User: The target is a cold shock domain-containing protein from Enterobacterales.

Target sequence: MNDGFINVYNELKGFGFIRRKKGRDLIFDYKDISMPYDNFEICRDLKVEFDVVKTPKGYRAINIRII

Starting nanobody, numbered sequentially along the chain: QVQLQESGGGLVQAGGSLRLSCAASGNTDSIAKTGWYRQAPGKERELVASIYFNGYTDYADSVKGRFTISRDNAKNTVYLQMNSLKPEDTAVYYCAAIVVTPGSSGSSGIDWGEYWGQGTQVTVSS

Predicted complex (target, then binder):
Amino acid sequence: MNDGFINVYNELKGFGFIRRKKGRDLIFDYKDISMPYDNFEICRDLKVEFDVVKTPKGYRAINIRII
Amino acid sequence: QVQLQESGGGLVQAGGSLRLSCAASGNTDSIAKTGWYRQAPGKERELVASIYFNGYTDYADSVKGRFTISRDNAKNTVYLQMNSLKPEDTAVYYCAAIVVTPGSSGSSGIDWGEYWGQGTQVTVSS
């Protein structure tokens, strides 16, 4: 189980960082968030669950779900 | 691509201050996060402070209240003001930047990378 909150979001470029209880902040692409409804606004402090994927460039969050 | 050059390290007495600089060149408009890290001999590199594109900052507990990270966008430079220095702060200090761009291969996602400077030595004598 991976959970945390959106710490920083760049709405113009569509990326952000998730803060976890342990570990480094994880970068994410807005397209990896499952939106609960159309025009949902991504913002700081949203609580999320997610999967962590290791890439050659490091770890990132995917399959991000608002909770 | 981004290149990072640290400066401002040196020898200082305990209780003293130093200001480190991390000058960035290249695709600096795409920097999402800049962080200061440090590594003492025989120890793992640890995060000291970071600053995000929007000005939000984070600090390690061991430096809170003593160190301040800041950014001058006109000079593409991130600073670490280190006050009340202790011998335990002795380390090589590195800056690192996370750069985010649109995916280059027609991807619907983002492309990103982490770039590091070569480091600057800080030595705090008792």

Reply: All structures and outcomes here are computational predictions, with no assay behind them.

User: True or false: Y52I, F53Y and I110G together strengthen predicted binding.

Reply: False; predicted binding weakens, so the starting design remains the incumbent, the best so far. Originally, Y52 and F53 in CDR2 cover target V8, N10, F15 and F17, while I110 in CDR3 meets target F15, I27 and D29. The variant has no reliable pose. Lost hydrophobic contact is a plausible cause, but no single substitution can be blamed.

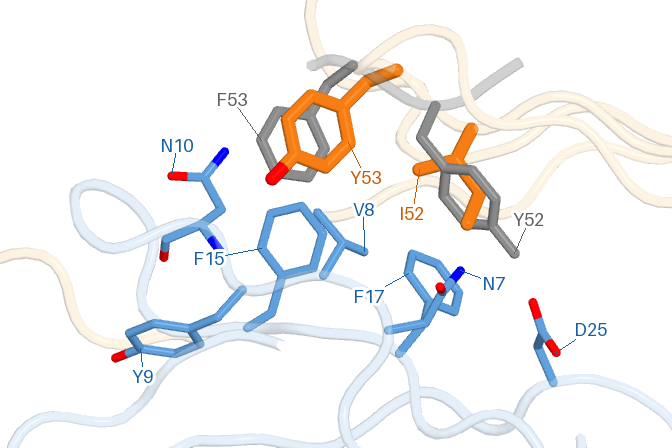
F53Y and Y52I near target V8, F15 and F17, with old side chains gray, new ones orange and target residues blue. Each close-up shows one of several predicted models, with close polar atoms joined by dashes; only those that persist from model to model count as bonds in the text.

User: How does G113Y compare with the incumbent in predicted affinity?

Reply: It matches closely and is not kept. This CDR3 glycine has no stable contact, and tyrosine only grazes target K57, apparently too little to matter.

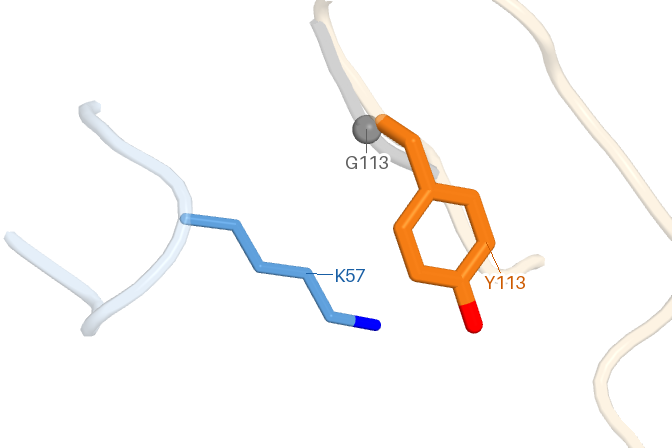
G113Y beside target K57.

User: Would dropping Y56M mean missing a better predicted binder?

Reply: No, drop it; predicted binding is about the same. Y56 in CDR2 rests against target R44 and hydrogen-bonds to it. Methionine gives up the bond but touches both R44 and target V8, perhaps an even trade.

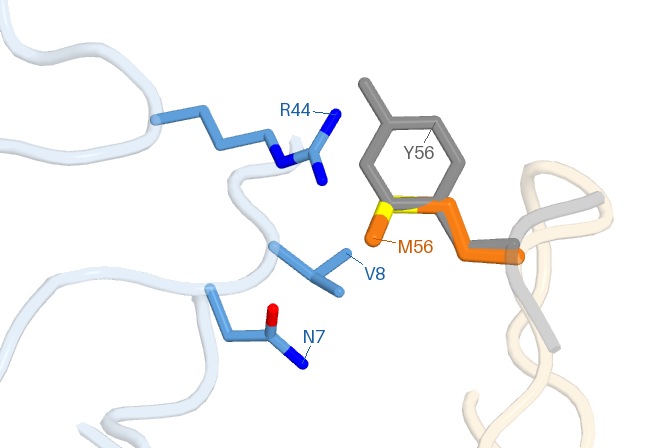
Y56M with target N7, V8 and R44.

User: True or false: N54D, T57K and W112F improve predicted binding.

Reply: False; it is essentially unchanged, and the incumbent stays. In CDR2, position 54 goes from brushing target V8 to a salt bridge with target R44, while binder Y56 loses its hydrogen bond to that arginine. Binder position 57 makes no lasting contact either way. In CDR3, F112 keeps tryptophan's contacts with target I27, K57 and G58, exchanging Y59 for R60. Gains and losses may cancel.

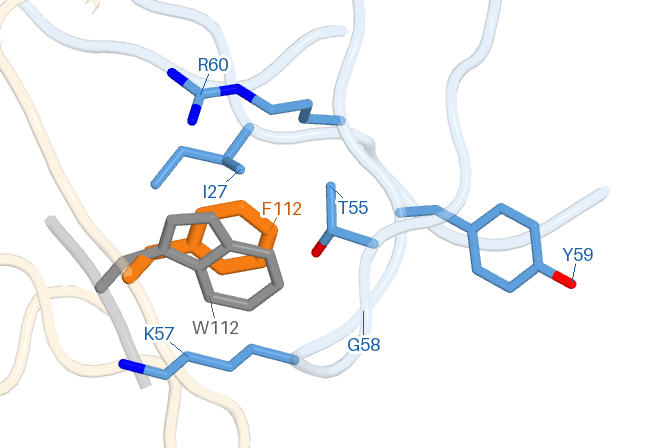
W112F among target I27, K57, G58, Y59 and R60.

User: Where does the design with Y56R, W112F and G113Y stand against the incumbent?

Reply: It outperforms it in the prediction and becomes the incumbent, carrying all three forward. R56 stays against target R44 despite their like charges, and trades its hydrogen bond there for one to target N7, which binder D58 now also bonds. F112 again shifts from target Y59 to R60, and Y113 lies along target K57. The bonding to N7 may help, but R56 is never tried alone, so the credit belongs to the combination.

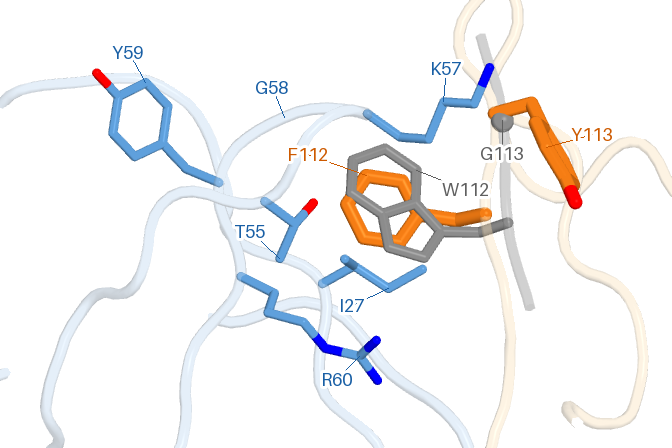
W112F and G113Y near target I27, K57 and R60.

User: If I skip K33R, G109S and Y113G, do I lose a predicted improvement?

Reply: No, the trio is predicted to bind about the same and is set aside. In CDR1, arginine touches target F17 as lysine does. In CDR3, G109 only skims target D29 and K31, whereas serine hydrogen-bonds to D29 and meets Y30 and K31. Possibly offsetting this, G113 loses most contact with target K57, and binder Y37 loses its hydrogen bond to target R24.

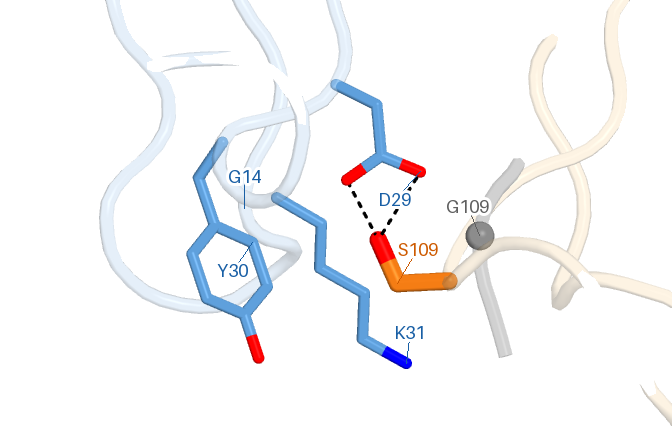
G109S with target D29, Y30 and K31.

User: True or false: Y52L, N54D and I98N tighten modelled binding.

Reply: False; modelled binding is far weaker, and none is kept. In the incumbent, Y52 hydrogen-bonds to target N7 and D25 and covers V8 and F17. I98 in CDR3 also touches F17, and N54 brushes V8. No dependable pose emerges for the variant. Since N54D is tolerated in an earlier combination, suspicion falls on losing the tyrosine or putting polar asparagine against F17.

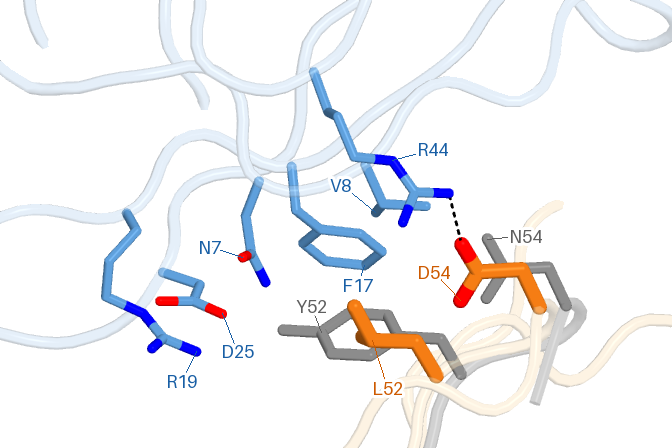
Y52L and N54D near target N7, V8, F17, D25 and R44.

User: How does K33D fare in predicted affinity?

Reply: It falls short of the incumbent, which stays. Both side chains touch target F17, so the contacts do not explain the decline. A carboxylate may be poorly suited beside that ring and the nearby acidic target D25.

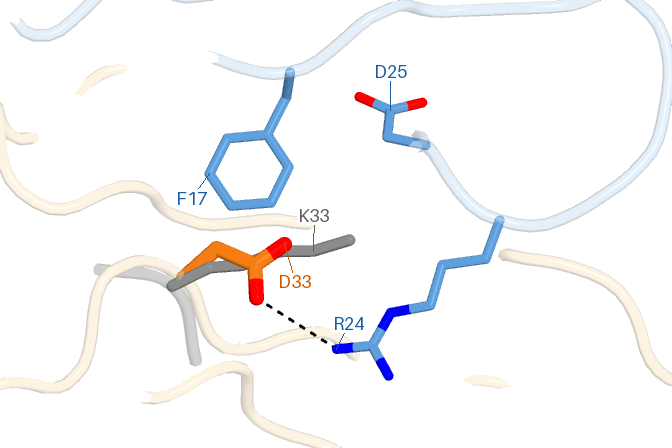
K33D with target F17, R24 and D25.

User: Would leaving out K33E, Y52L and E114W cost me a better predicted binder?

Reply: No, leave them out; predicted binding declines sharply. E33 still touches target F17. L52 keeps target V8 and F17 but cannot make tyrosine's hydrogen bonds to N7 and D25. In CDR3, W114 exchanges a salt bridge with target R24 for contact with target I27, K57, G58 and Y59. The added bulk seems not to replace the polar links, though the effects cannot be separated.

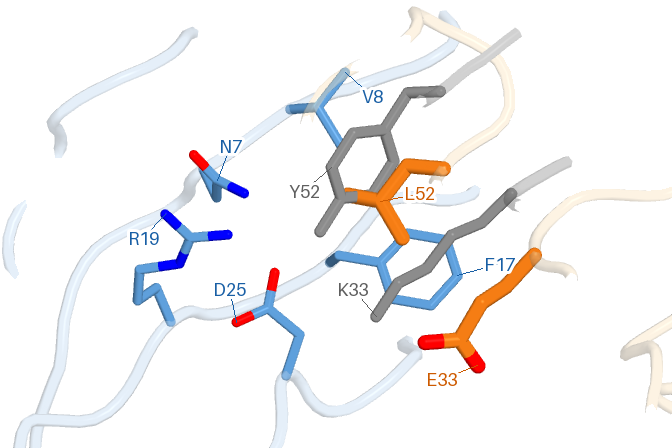
Y52L and K33E near target N7, V8, F17 and D25.

User: True or false: N54R strengthens predicted binding.

Reply: False; it becomes much weaker, so N54 stays. Asparagine brushes target V8, while arginine only skims target N10, E11 and L12. Binder K33 gains a salt bridge to target D25, but binder F53 leaves V8 and Y37 loses its bond to target R24. The long side chain may unsettle CDR2.

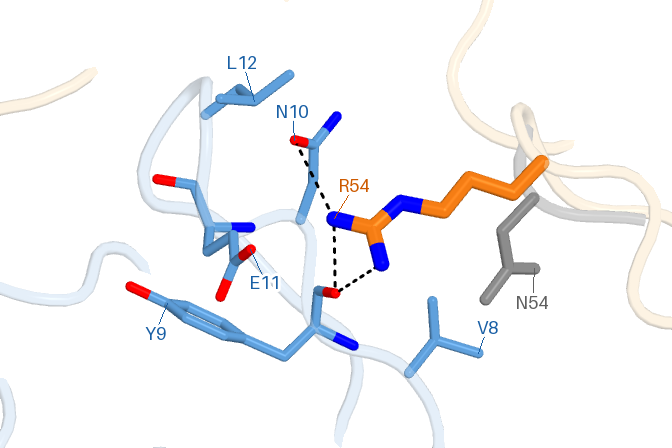
N54R near target V8, N10, E11 and L12.

User: How does P102D measure up in modelled affinity?

Reply: It trails the incumbent and is discarded. Neither residue at this CDR3 position holds a target contact, although binder Y37 loses its hydrogen bond to target R24. The contacts explain little; proline may help shape the loop.

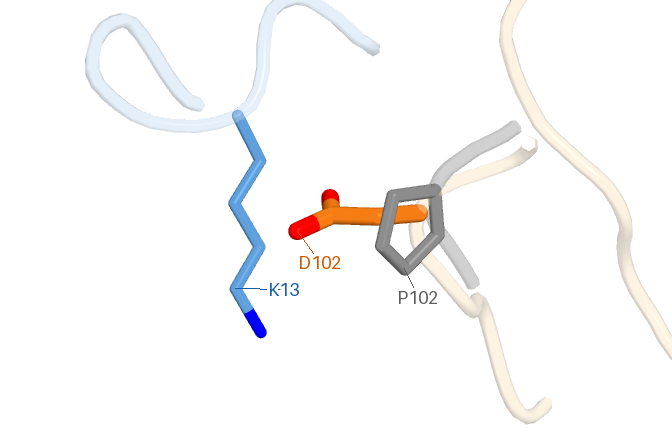
P102D with target K13.

User: Would dropping F53D, V100H and G109N forfeit a predicted gain?

Reply: No, drop them; predicted binding declines. D53 replaces phenylalanine's packing against target V8, N10 and F15 with a hydrogen bond to N10. In CDR3, H100 retains valine's contact with target F15 and bonds to K13. N109, where glycine makes little contact, bonds to target D29 and the backbone of K13 and G14. Binder I110 and F112 lose target I27 and K57, respectively. The new hydrogen bonds apparently cannot repay the lost packing.

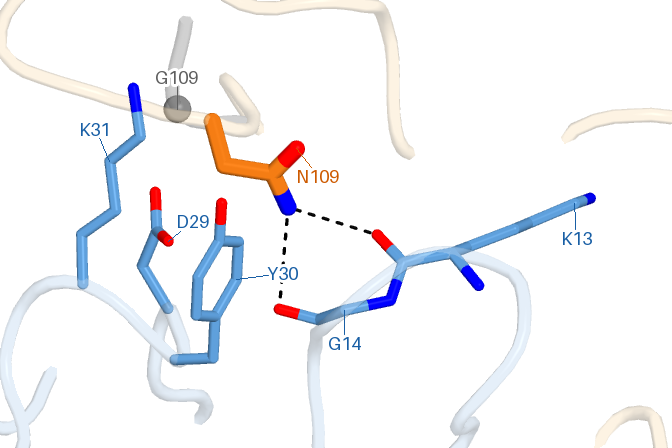
G109N among target K13, G14, D29, Y30 and K31.

User: True or false: K33Y improves predicted binding.

Reply: True, by a large margin, and this design becomes the incumbent. Tyrosine keeps lysine's contact with target F17 and also rests against target D25 and hydrogen-bonds to it. Binder S50 bonds to D25 too, and Y52 settles against target N7. The gain comes despite losses, including the salt bridge from binder D58 to target R19. Tyrosine probably fits because it offers a ring to F17 and a hydroxyl to D25, a pairing that lysine, arginine and the acids lack.

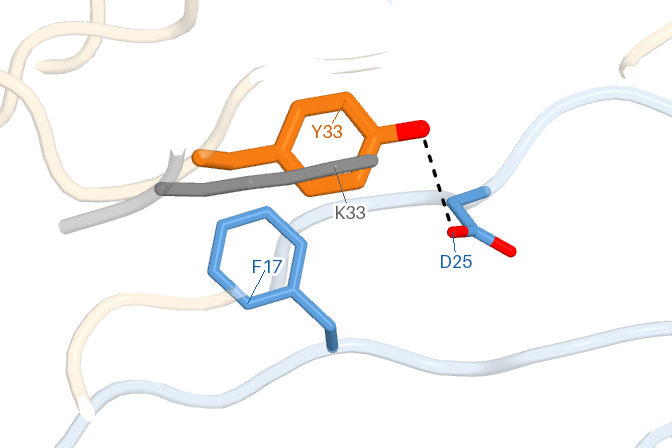
K33Y with target F17 and D25.

User: How does D58N compare with the incumbent in predicted affinity?

Reply: It falls far short, so D58 stays. This CDR2 aspartate hydrogen-bonds to target N7 and lies against R19. Asparagine keeps only the R19 contact, while binder Y52 and F53 lose target N7 and Y9, respectively. Even without a salt bridge, the carboxylate seems to hold the loop in place.

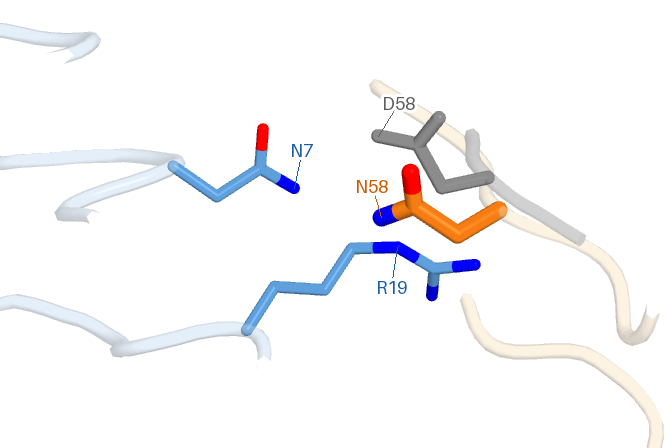
D58N with target N7 and R19.

User: If I set aside Y52M, I110W and F112I, am I missing a better predicted binder?

Reply: No, set them aside; predicted binding drops steeply. The incumbent has Y52 bonded to target N7 and D25, I110 against target F15, and F112 against target I27 and R60. The variant cannot be placed with confidence. Lost hydrogen bonds or mismatched side-chain shapes could be responsible.

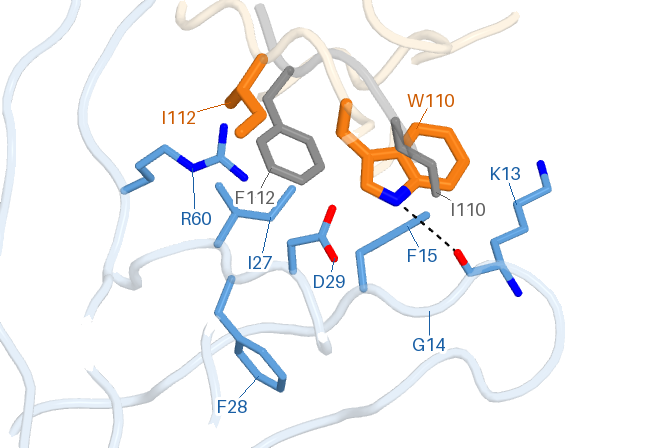
I110W and F112I near target F15, I27 and R60.

User: True or false: Y52F, F112K and E114R strengthen modelled binding.

Reply: False; it is far weaker, and the incumbent stands. With no trustworthy pose, the explanation is inference. F52 lacks the hydroxyl for target N7 and D25, K112 brings charge to where the ring meets target I27 and R60, and R114 replaces the salt-bridge partner of target R24 with a like charge.

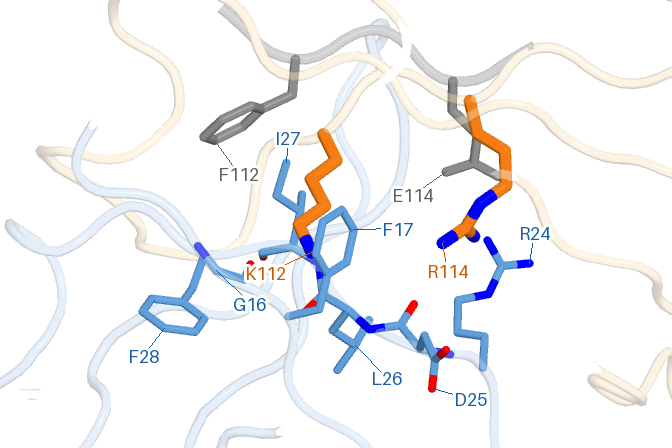
F112K and E114R, with the variant overlaid on the earlier design's pose, near target R24, D25 and I27.

User: What is the predicted affinity with S108A, G109S and Y113G, relative to the incumbent?

Reply: It is a close match, and they are not adopted. In CDR3, A108 loses serine's hydrogen bond to target K31, while S109 gains one to target D29. G113 withdraws almost entirely from target K57, which binder F112 picks up. These contacts appear exchangeable.

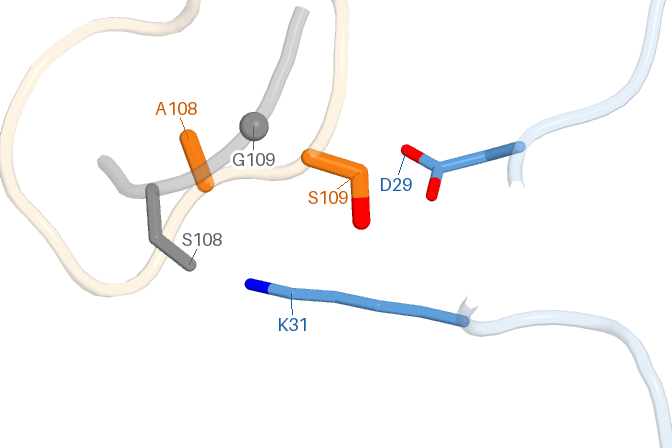
G109S and S108A beside target D29 and K31.

User: Would passing over F53L mean missing a predicted improvement?

Reply: No, pass over it; predicted binding declines. F53 spans target V8, Y9, N10, F15 and F17, whereas leucine holds no lasting contact. Binder Y52 also loses its bond to target D25. Hydrophobicity alone seems insufficient without the broad ring.

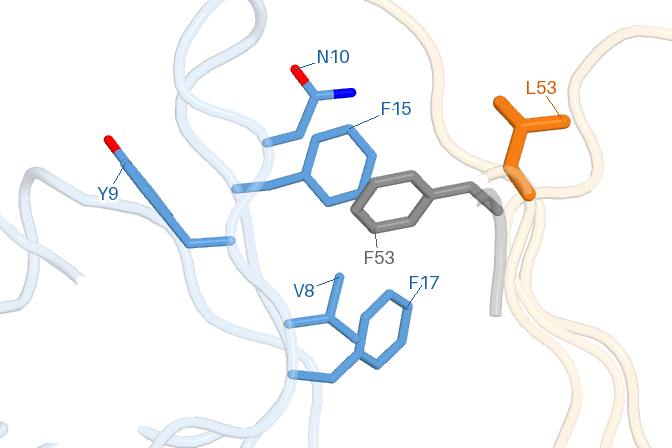
F53L with target V8, Y9, N10, F15 and F17.

User: True or false: E114L improves predicted binding.

Reply: False; it weakens greatly, and E114 stays. Glutamate forms a salt bridge with target R24, touches G58 and hydrogen-bonds to the target backbone at K57 and Y59. Leucine merely grazes K57, and some CDR2 contacts slip too, suggesting that E114 anchors the wider interface.

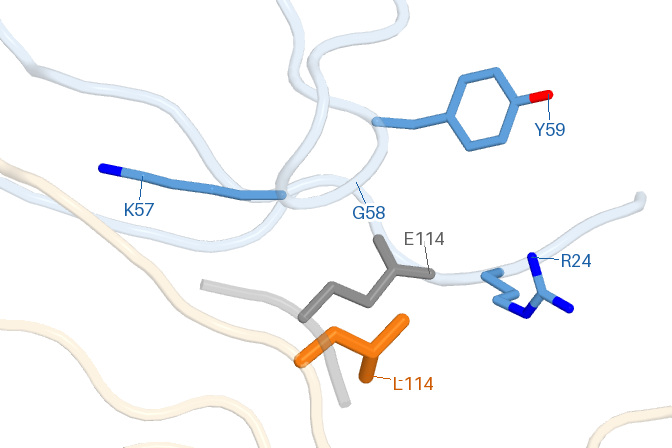
E114L with target R24, K57, G58 and Y59.

User: Which design is best overall, and what does this target want?

Reply: The best carries K33Y, Y56R, W112F and G113Y. It has a confidently modelled interface and is predicted to bind far better than the start.

Final sequence: QVQLQESGGGLVQAGGSLRLSCAASGNTDSIAYTGWYRQAPGKERELVASIYFNGRTDYADSVKGRFTISRDNAKNTVYLQMNSLKPEDTAVYYCAAIVVTPGSSGSSGIDFYEYWGQGTQVTVSS

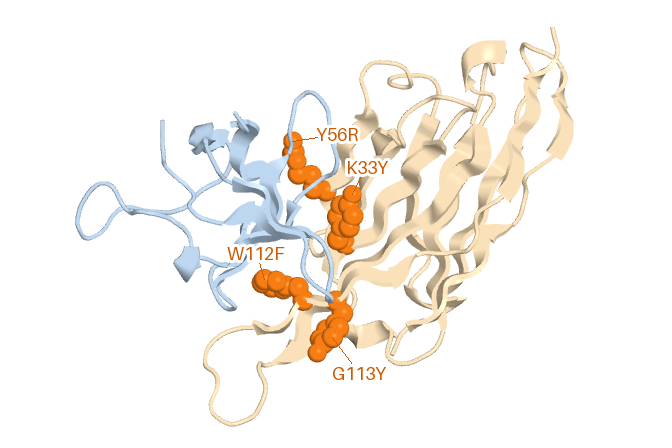
The final complex, with the target pale blue, the binder pale orange and side chains that differ from the start as orange spheres.

The predictions favor aromatic side chains over the target's exposed V8, F15 and F17, joined to specific polar partners. At binder position 33, tyrosine serves both target F17 and D25, and position 53 does best with phenylalanine. Y52 links target N7 and D25; every design replacing it does worse, though always alongside other substitutions. Two binder acids appear central: D58 by target N7 and R19, and E114 opposite target R24.

R56, F112 and Y113 are favored as a group, and binder positions 56, 108, 109 and 113 show some latitude. The predictions argue against acids at binder position 33, arginine at 54, aspartate at 102, neutralizing D58 or E114, and giving up the ring at 53, even in designs that add hydrogen bonds.